# Side-chain substitutions in a nanobody designed against an ABM domain

The target is an ABM domain-containing protein from Agaricales.

Target sequence: MGGFEDVPAQTKSGRVITVATLKINPGKEAYFEELITTTKNHALSDKEPGTFTYRTTRVLDKNGKPTGEYIIFEEYAGKAGFQEHAAQPPLQAIMAEKDVIASINLEFADEF

Starting nanobody, numbered sequentially rather than by an antibody scheme: EVQLVESGGGLVQAGGSLRLSCVASGITLANRLLAWYRQPPGNERDWVATIKGESTLLADSVKGRFTVSRDNAKNTLYLQMNSLEPEDTATYYCWDNRPNIWGQGTLVTVSS

This is the structural model for those sequences.
């Protein structure tokens, strides 16, 4: 749906919530989980003061079994925090992988 | 009950300085992720500054002019605002990431 350039310039809360939905190529799930865990740890560290929340989740089917899809719940200090995160090496490394991610959808939200 | 109470706002001439305080009750501010936001008249809330552990981040519009700090002994978050400009006129809010609490705000008016 949206890409990185669709991040809102302003929100009523002054924060930007991002919901990233990723489909991972079959057989690449463990490698992706390694990469996104590195990204999460960096995002939650003091190195990214503009990142407020970064939660990595596996999508489950009706029997509680992972589907190979992921949802990442993120919250930033406005557009600036989002852009700071997008420029960090761990995320750039994931985006440079050619055969790991099948698709990404980014949605931006404002908390009320 | 957790409360954040801002103070220190007022009318100041361009080029002047103010220090805003945010006193917390019901929580200890040490090592928390805290932020200052501002809402200019007729506009949305804008992020100003974040303190996360010992790291700080300032919005580009206030870099070099504002400083964010925390005094653990007084359980108080500060925003030091120097070289104030009319564009800094806004209601300033402190914010605690968890449990996602805002103060009541303090009005800063910068006259030309």
């Amino acid at each position: 749906m949206g890409g990185f350039e669709d991040v809102p310039a302003q929100t009523k809360s002054g924060r930007v919530i991002t919901v990233a939905t990723l489909k991972i190529n079959p057989g690449k799930e463990a490698y992706f989980e390694e990469l996104i865990t590195t990204t999460k740890n960096h995002a939650l560290s003091d190195k990214e003061p503009g990142t407020f929340t970064y939660r990595t989740t596996r999508v489950l089917d009706k029997n509680g079994k992972p589907t190979g899809e992921y949802i990442i719940f993120e919250e930033y200090a406005g557009k600036a925090g989002f852009q700071e995160h997008a420029a960090q090496p761990p995320l750039q490394a994931i985006m440079a992988e050619k055969d790991v991610i099948a698709s990404i959808n980014l949605e931006f939200a404002d908390e009320f | 009950e957790v409360q954040l109470v801002e103070s220190g706002g007022g009318l100041v001439q361009a080029g002047g300085s103010l220090r805003l305080s945010c006193v917390a009750s019901g929580i200890t501010l040490a090592n928390r992720l805290l932020a200052w936001y501002r809402q200019p008249p007729g506009n949305e809330r804008d992020w100003v500054a974040t303190i996360k552990g010992e790291s700080t981040l300032l919005a580009d519009s206030v870099k070099g002019r504002f400083t964010v700090s925390r005094d653990n002994a007084k359980n108080t978050l500060y925003l030091q605002m120097n070289s104030l400009e009319p564009e800094d006129t806004a209601t300033y809010y402190c914010w605690d990431n968890r449990p996602n609490i805002w103060g009541q705000g303090t009005l800063v008016t910068v006259s030309s």

Nothing here is measured in a laboratory: every structure and every effect on binding is a computed prediction.

## 1. K52Q

After K52Q in CDR2, the predicted affinity is lower than that of the starting design, which remains the reference. Binder K52 hydrogen-bonds to the backbone of target A43, S45, E48 and T51, where a helix runs into a loop. The glutamine variant cannot be placed reliably on the target. A shorter, neutral amide probably cannot replace an ammonium group among these backbone carbonyls.

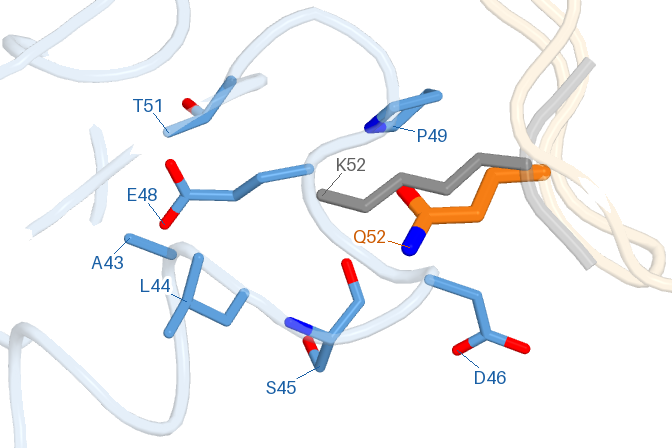
K52Q near target A43, S45, E48 and T51, with the old side chain gray, the new one orange and target residues blue. These views use one predicted model apiece and draw its polar contacts as dashes; the text goes by what most predictions agree on, which may be fewer bonds.

## 2. L33D/T56N

Here L33D/T56N is examined. Modelled binding is essentially unaffected, and the reference stands. In CDR1, L33 rests against target F52, whereas aspartate only grazes T51 and F52. CDR2 residue 56 skims target P49 as either threonine or asparagine. Binder T50 and N97 gain packing on F52, perhaps offsetting the lost leucine contact.

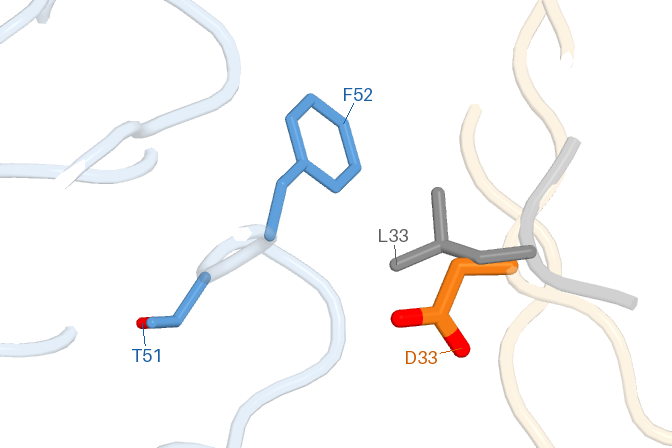
L33D beside target T51 and F52.

## 3. L33Q

The predicted affinity conferred by L33Q exceeds that of the reference. Glutamine keeps the packing against target F52 and adds hydrogen bonds to the backbone of P49 and T51. It seems to combine the reach that aspartate lacks with the polar tip that leucine lacks, outweighing losses elsewhere, such as the bond from binder N100 to target E111. Q33 is carried forward.

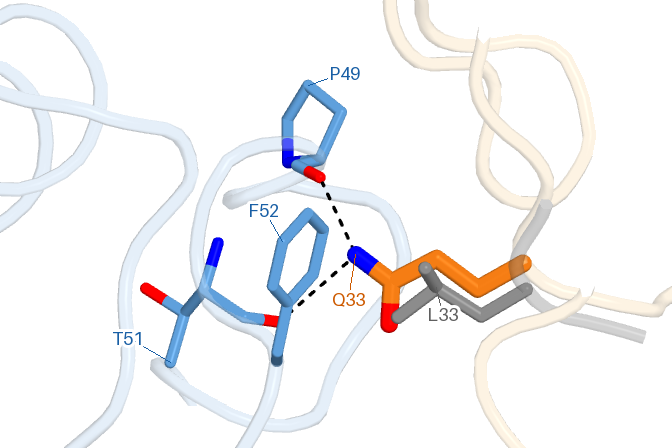
L33Q with target P49, T51 and F52.

## 4. K52V

After K52V, the computed affinity is far lower, and the reference is kept. Lysine bonds to the target backbone while lying against target D46, E48 and P49; with valine, no dependable complex emerges. A short, branched hydrocarbon has neither the length nor the hydrogen-bond donor that this site appears to need.

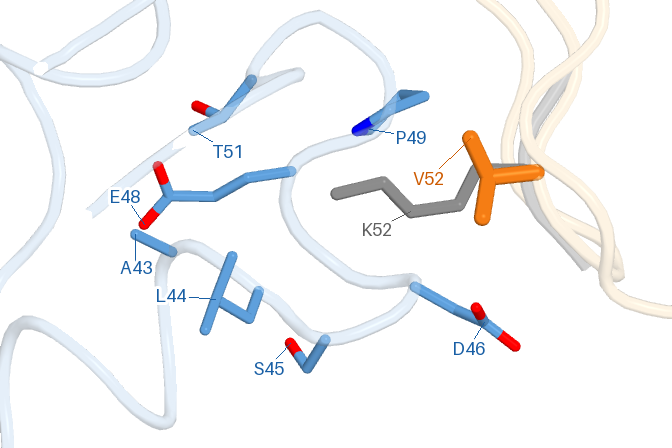
K52V, laid onto the earlier design's pose, near target A43 to D46, E48, P49 and T51.

## 5. R98F

Here R98F, in CDR3, is examined. Predicted binding is diminished, so arginine stays. R98 hydrogen-bonds to the backbone of target F52 and to T53, both in a strand, while phenylalanine finds no lasting contact. A flexible, positive side chain may suit this position better than an aromatic ring, although the lost bonds need not be the cause.

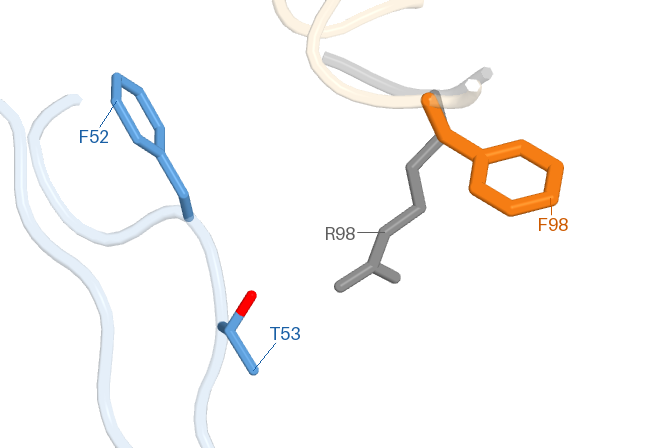
R98F near target F52 and T53.

## 6. T50M/N97I

The modelled affinity conferred by T50M/N97I trails that of the reference, and neither substitution is kept. In CDR2, methionine extends the contact of T50 from target P49 to F52. In CDR3, isoleucine still lies against F52 but loses the hydrogen bond that N97 makes to its backbone. Added nonpolar contact may be a poor exchange for that bond, though the two effects cannot be separated.

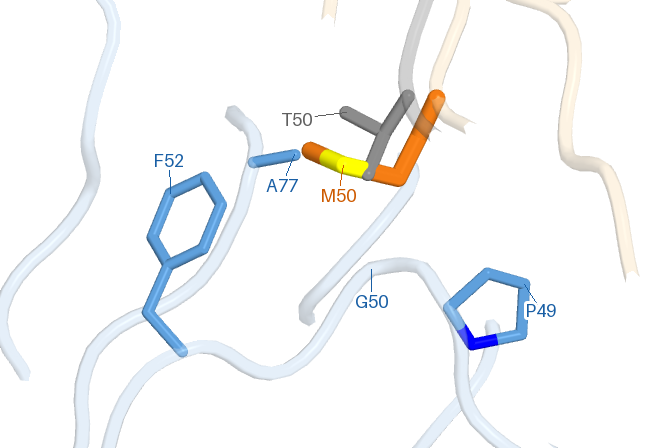
T50M with target P49, G50, F52 and A77.

## 7. L57H

After L57H in CDR2, the predicted affinity is far lower, and leucine is retained. L57 packs against the ring of target P49, whereas the histidine variant has no trustworthy binding geometry. The rigid, polar imidazole presumably fits this surface less well than an aliphatic side chain.

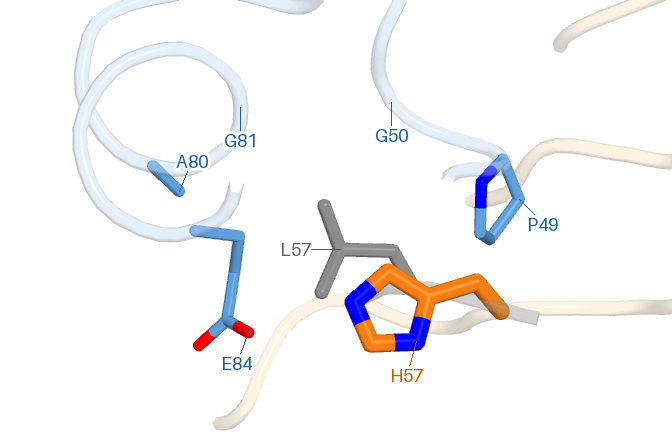
L57H among target P49, G50, A80, G81 and E84.

## 8. S55N/N100D

Here S55N/N100D is examined. Computed binding is enhanced, and the pair enters the reference. CDR2 residue 55 bonds to the backbone of target D46 and touches P49 both before and after. In CDR3, N100 only brushes target R15, but aspartate forms a salt bridge with it. An ion pair in place of a marginal contact is a plausible benefit, although N55 may also contribute.

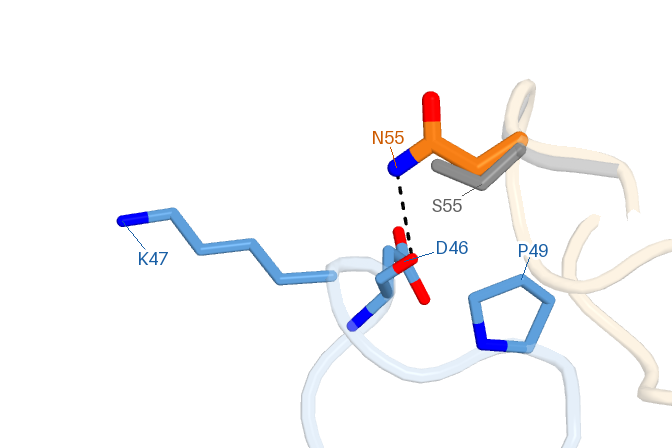
S55N beside target D46, K47 and P49.

## 9. N55S/T56V

The predicted affinity conferred by N55S/T56V trails that of the reference, which is unchanged. Serine preserves the contacts of N55 with target D46 and P49, and valine, like T56, hardly meets P49. The contacts do not explain the decline, and either CDR2 substitution could be responsible.

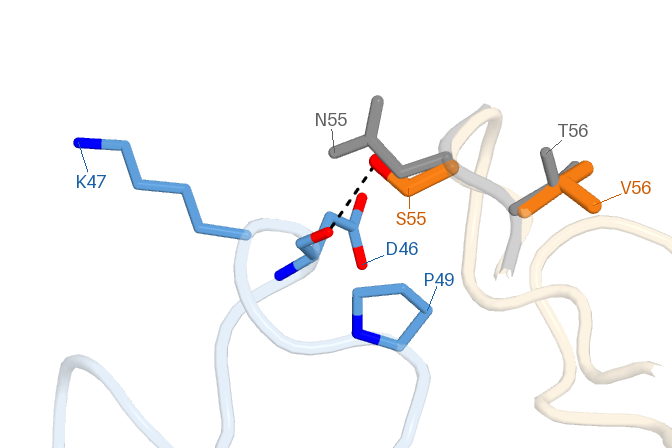
N55S/T56V near target D46, K47 and P49.

## 10. R98K/P99L

After R98K/P99L, the modelled affinity is higher, and both substitutions are adopted. Lysine gives up the bond from R98 to the backbone of target F52, and neither proline nor leucine at 99 contacts the target consistently. The contacts therefore offer no explanation. Unlike phenylalanine, lysine preserves the positive charge at 98, and removing proline may let CDR3 settle differently, but neither idea is tested alone.

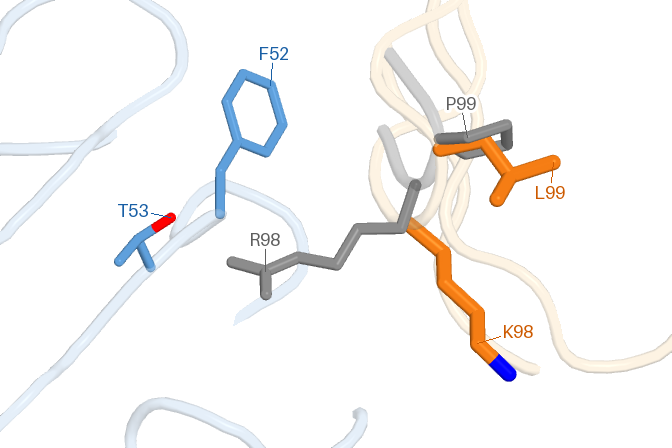
R98K/P99L near target F52 and T53.

## 11. D100R

Here D100R is examined. Predicted binding is enhanced, and the variant becomes the reference. Binder D100 pairs with target R15 but sits close to the like-charged E111. Arginine reverses this arrangement, forming salt bridges with target E75 and E111 while lying near R15. The glutamates apparently offer more than the repulsion from R15 costs. Binder K52 also gains a bond to the backbone of target L44.

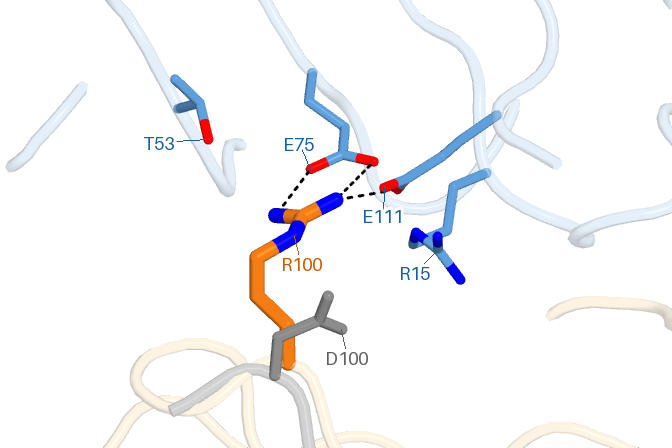
D100R among target R15, T53, E75 and E111.

## 12. N97L

The computed affinity conferred by N97L trails that of the reference, so asparagine stays. Leucine is similar in size and still packs on target F52, but it loses the hydrogen bond to that residue's backbone. This single substitution suggests that the amide matters, and that it may also account for part of the decline with T50M/N97I.

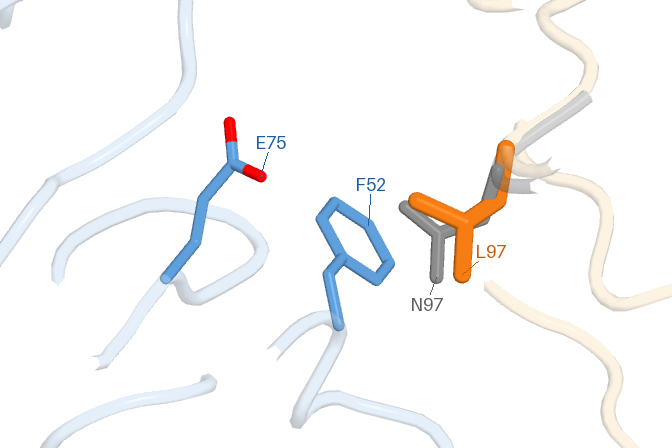
N97L with target F52 and E75.

## 13. T50L

After T50L, the predicted affinity is lower, and threonine is kept. Leucine reaches beyond target P49 to F52 and A77. However, binder Y37 loses its packing on target R15 while gaining a bond to G14, binder D46 loses its bond to target Q10, and binder L57 leaves target E84. The larger side chain may shift the nanobody enough to spoil contacts elsewhere.

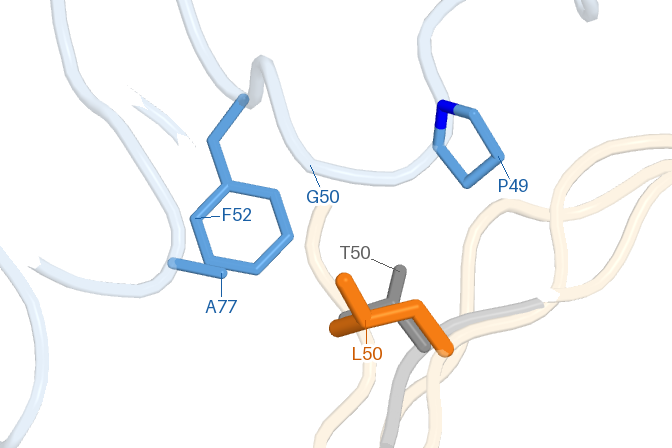
T50L with target P49, G50, F52 and A77.

## 14. K52W

Here K52W is examined. Modelled binding is greatly diminished, and the reference stands. Binder K52 bonds to the backbone of target A43, L44, S45, E48 and T51, while the tryptophan variant yields no credible placement. The broad, uncharged indole is unlikely to fit where a slender chain delivers a positive charge.

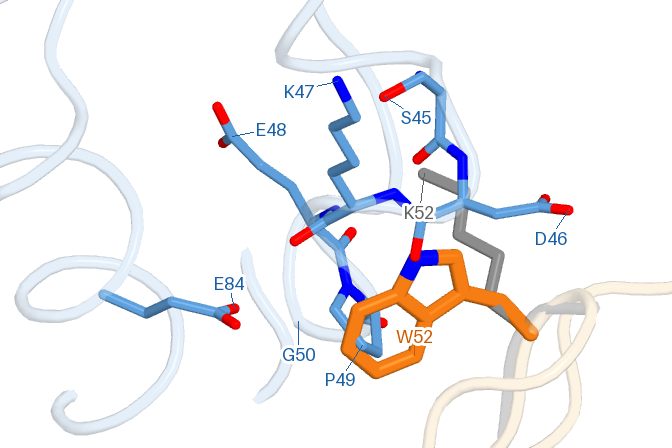
K52W, laid onto the earlier design's pose, near target S45 to G50 and E84.

## 15. K52T/W95T

The predicted affinity conferred by K52T/W95T falls far below that of the reference, and both substitutions are discarded. They remove the lysine that bonds to the target loop and the CDR3 tryptophan that packs on target R15 and F52. No reliable complex remains. Since every other replacement of K52 has that effect alone, the result says little about W95.

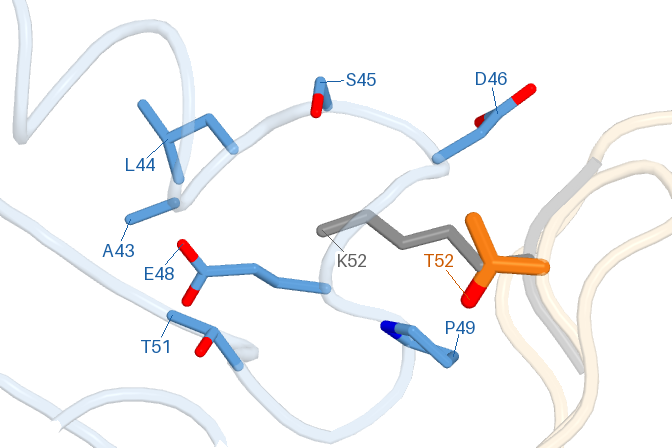
K52T near target A43 to D46, E48, P49 and T51.

## 16. T56I/R100N

After T56I/R100N, the computed affinity is lower, and the reference is retained. Isoleucine, like T56, only skims target P49. Asparagine hydrogen-bonds to target R15 but forfeits the salt bridges of R100 with E75 and E111, and binder K52 loses its bond to target L44. Losing the ion pairs is the likelier cause, although a cost from I56 cannot be excluded.

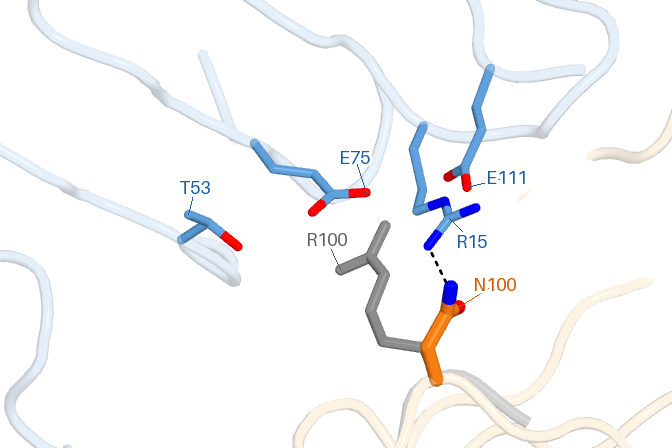
R100N among target R15, T53, E75 and E111.

## 17. T56I/N97T

Here T56I/N97T is examined. Predicted binding is diminished, and neither substitution is kept. Residue 56 loses its faint contact with target P49, and binder K52 again loses its bond to target L44. Threonine at 97 packs on target F52 without bonding to its backbone. This agrees with N97L and suggests that polarity alone is insufficient, though I56 may share the responsibility.

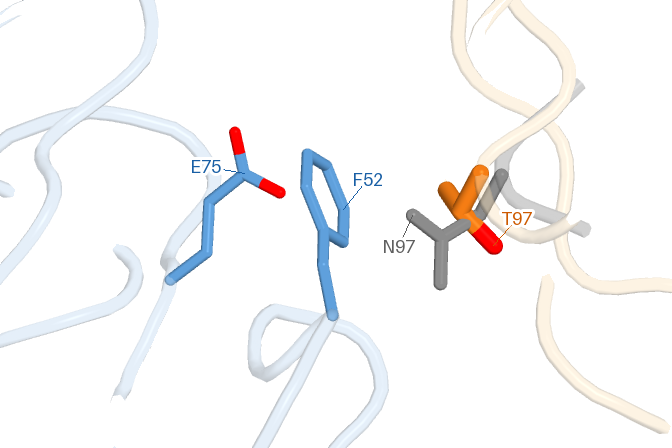
N97T with target F52 and E75.

## The resulting design

The best design is variant 11, which carries L33Q/S55N/R98K/P99L/N100R relative to the start. It is predicted to bind far better than the starting nanobody, and its interface is modelled with confidence.

Final sequence: EVQLVESGGGLVQAGGSLRLSCVASGITLANRQLAWYRQPPGNERDWVATIKGENTLLADSVKGRFTVSRDNAKNTLYLQMNSLEPEDTATYYCWDNKLRIWGQGTLVTVSS

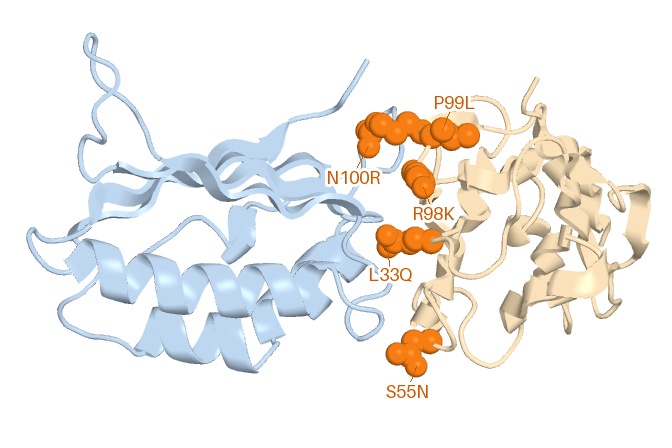
The whole final complex, with the target pale blue, the binder pale orange and the side chains that differ from the start as orange spheres.

## What the target asks of a binder

The predictions favor side chains that bond to the target backbone from A43 to F52. Foremost is lysine at binder position 52, where no tested replacement preserves a reliable complex. Glutamine at 33 and asparagine at 97 each combine backbone hydrogen bonding with packing on target F52. At 100, arginine is preferred, apparently because it pairs with target E75 and E111.

Around target P49, the models favor leucine at binder position 57 and the small threonine at 50. Binder W95 covers target R15 and F52, and framework residues Y37, E44, D46 and W47 extend the interface, but their individual contributions are untested. N55, K98 and L99 accompany predicted gains only as members of pairs.

The predictions argue against replacing binder K52, placing histidine at 57 or phenylalanine at 98, enlarging residue 50, or removing the amide at 97. Valine and isoleucine at 56 appear only in variants predicted to be weaker, though never alone. Across these variants, well-placed hydrogen bonds and charges are favored over added hydrophobic bulk.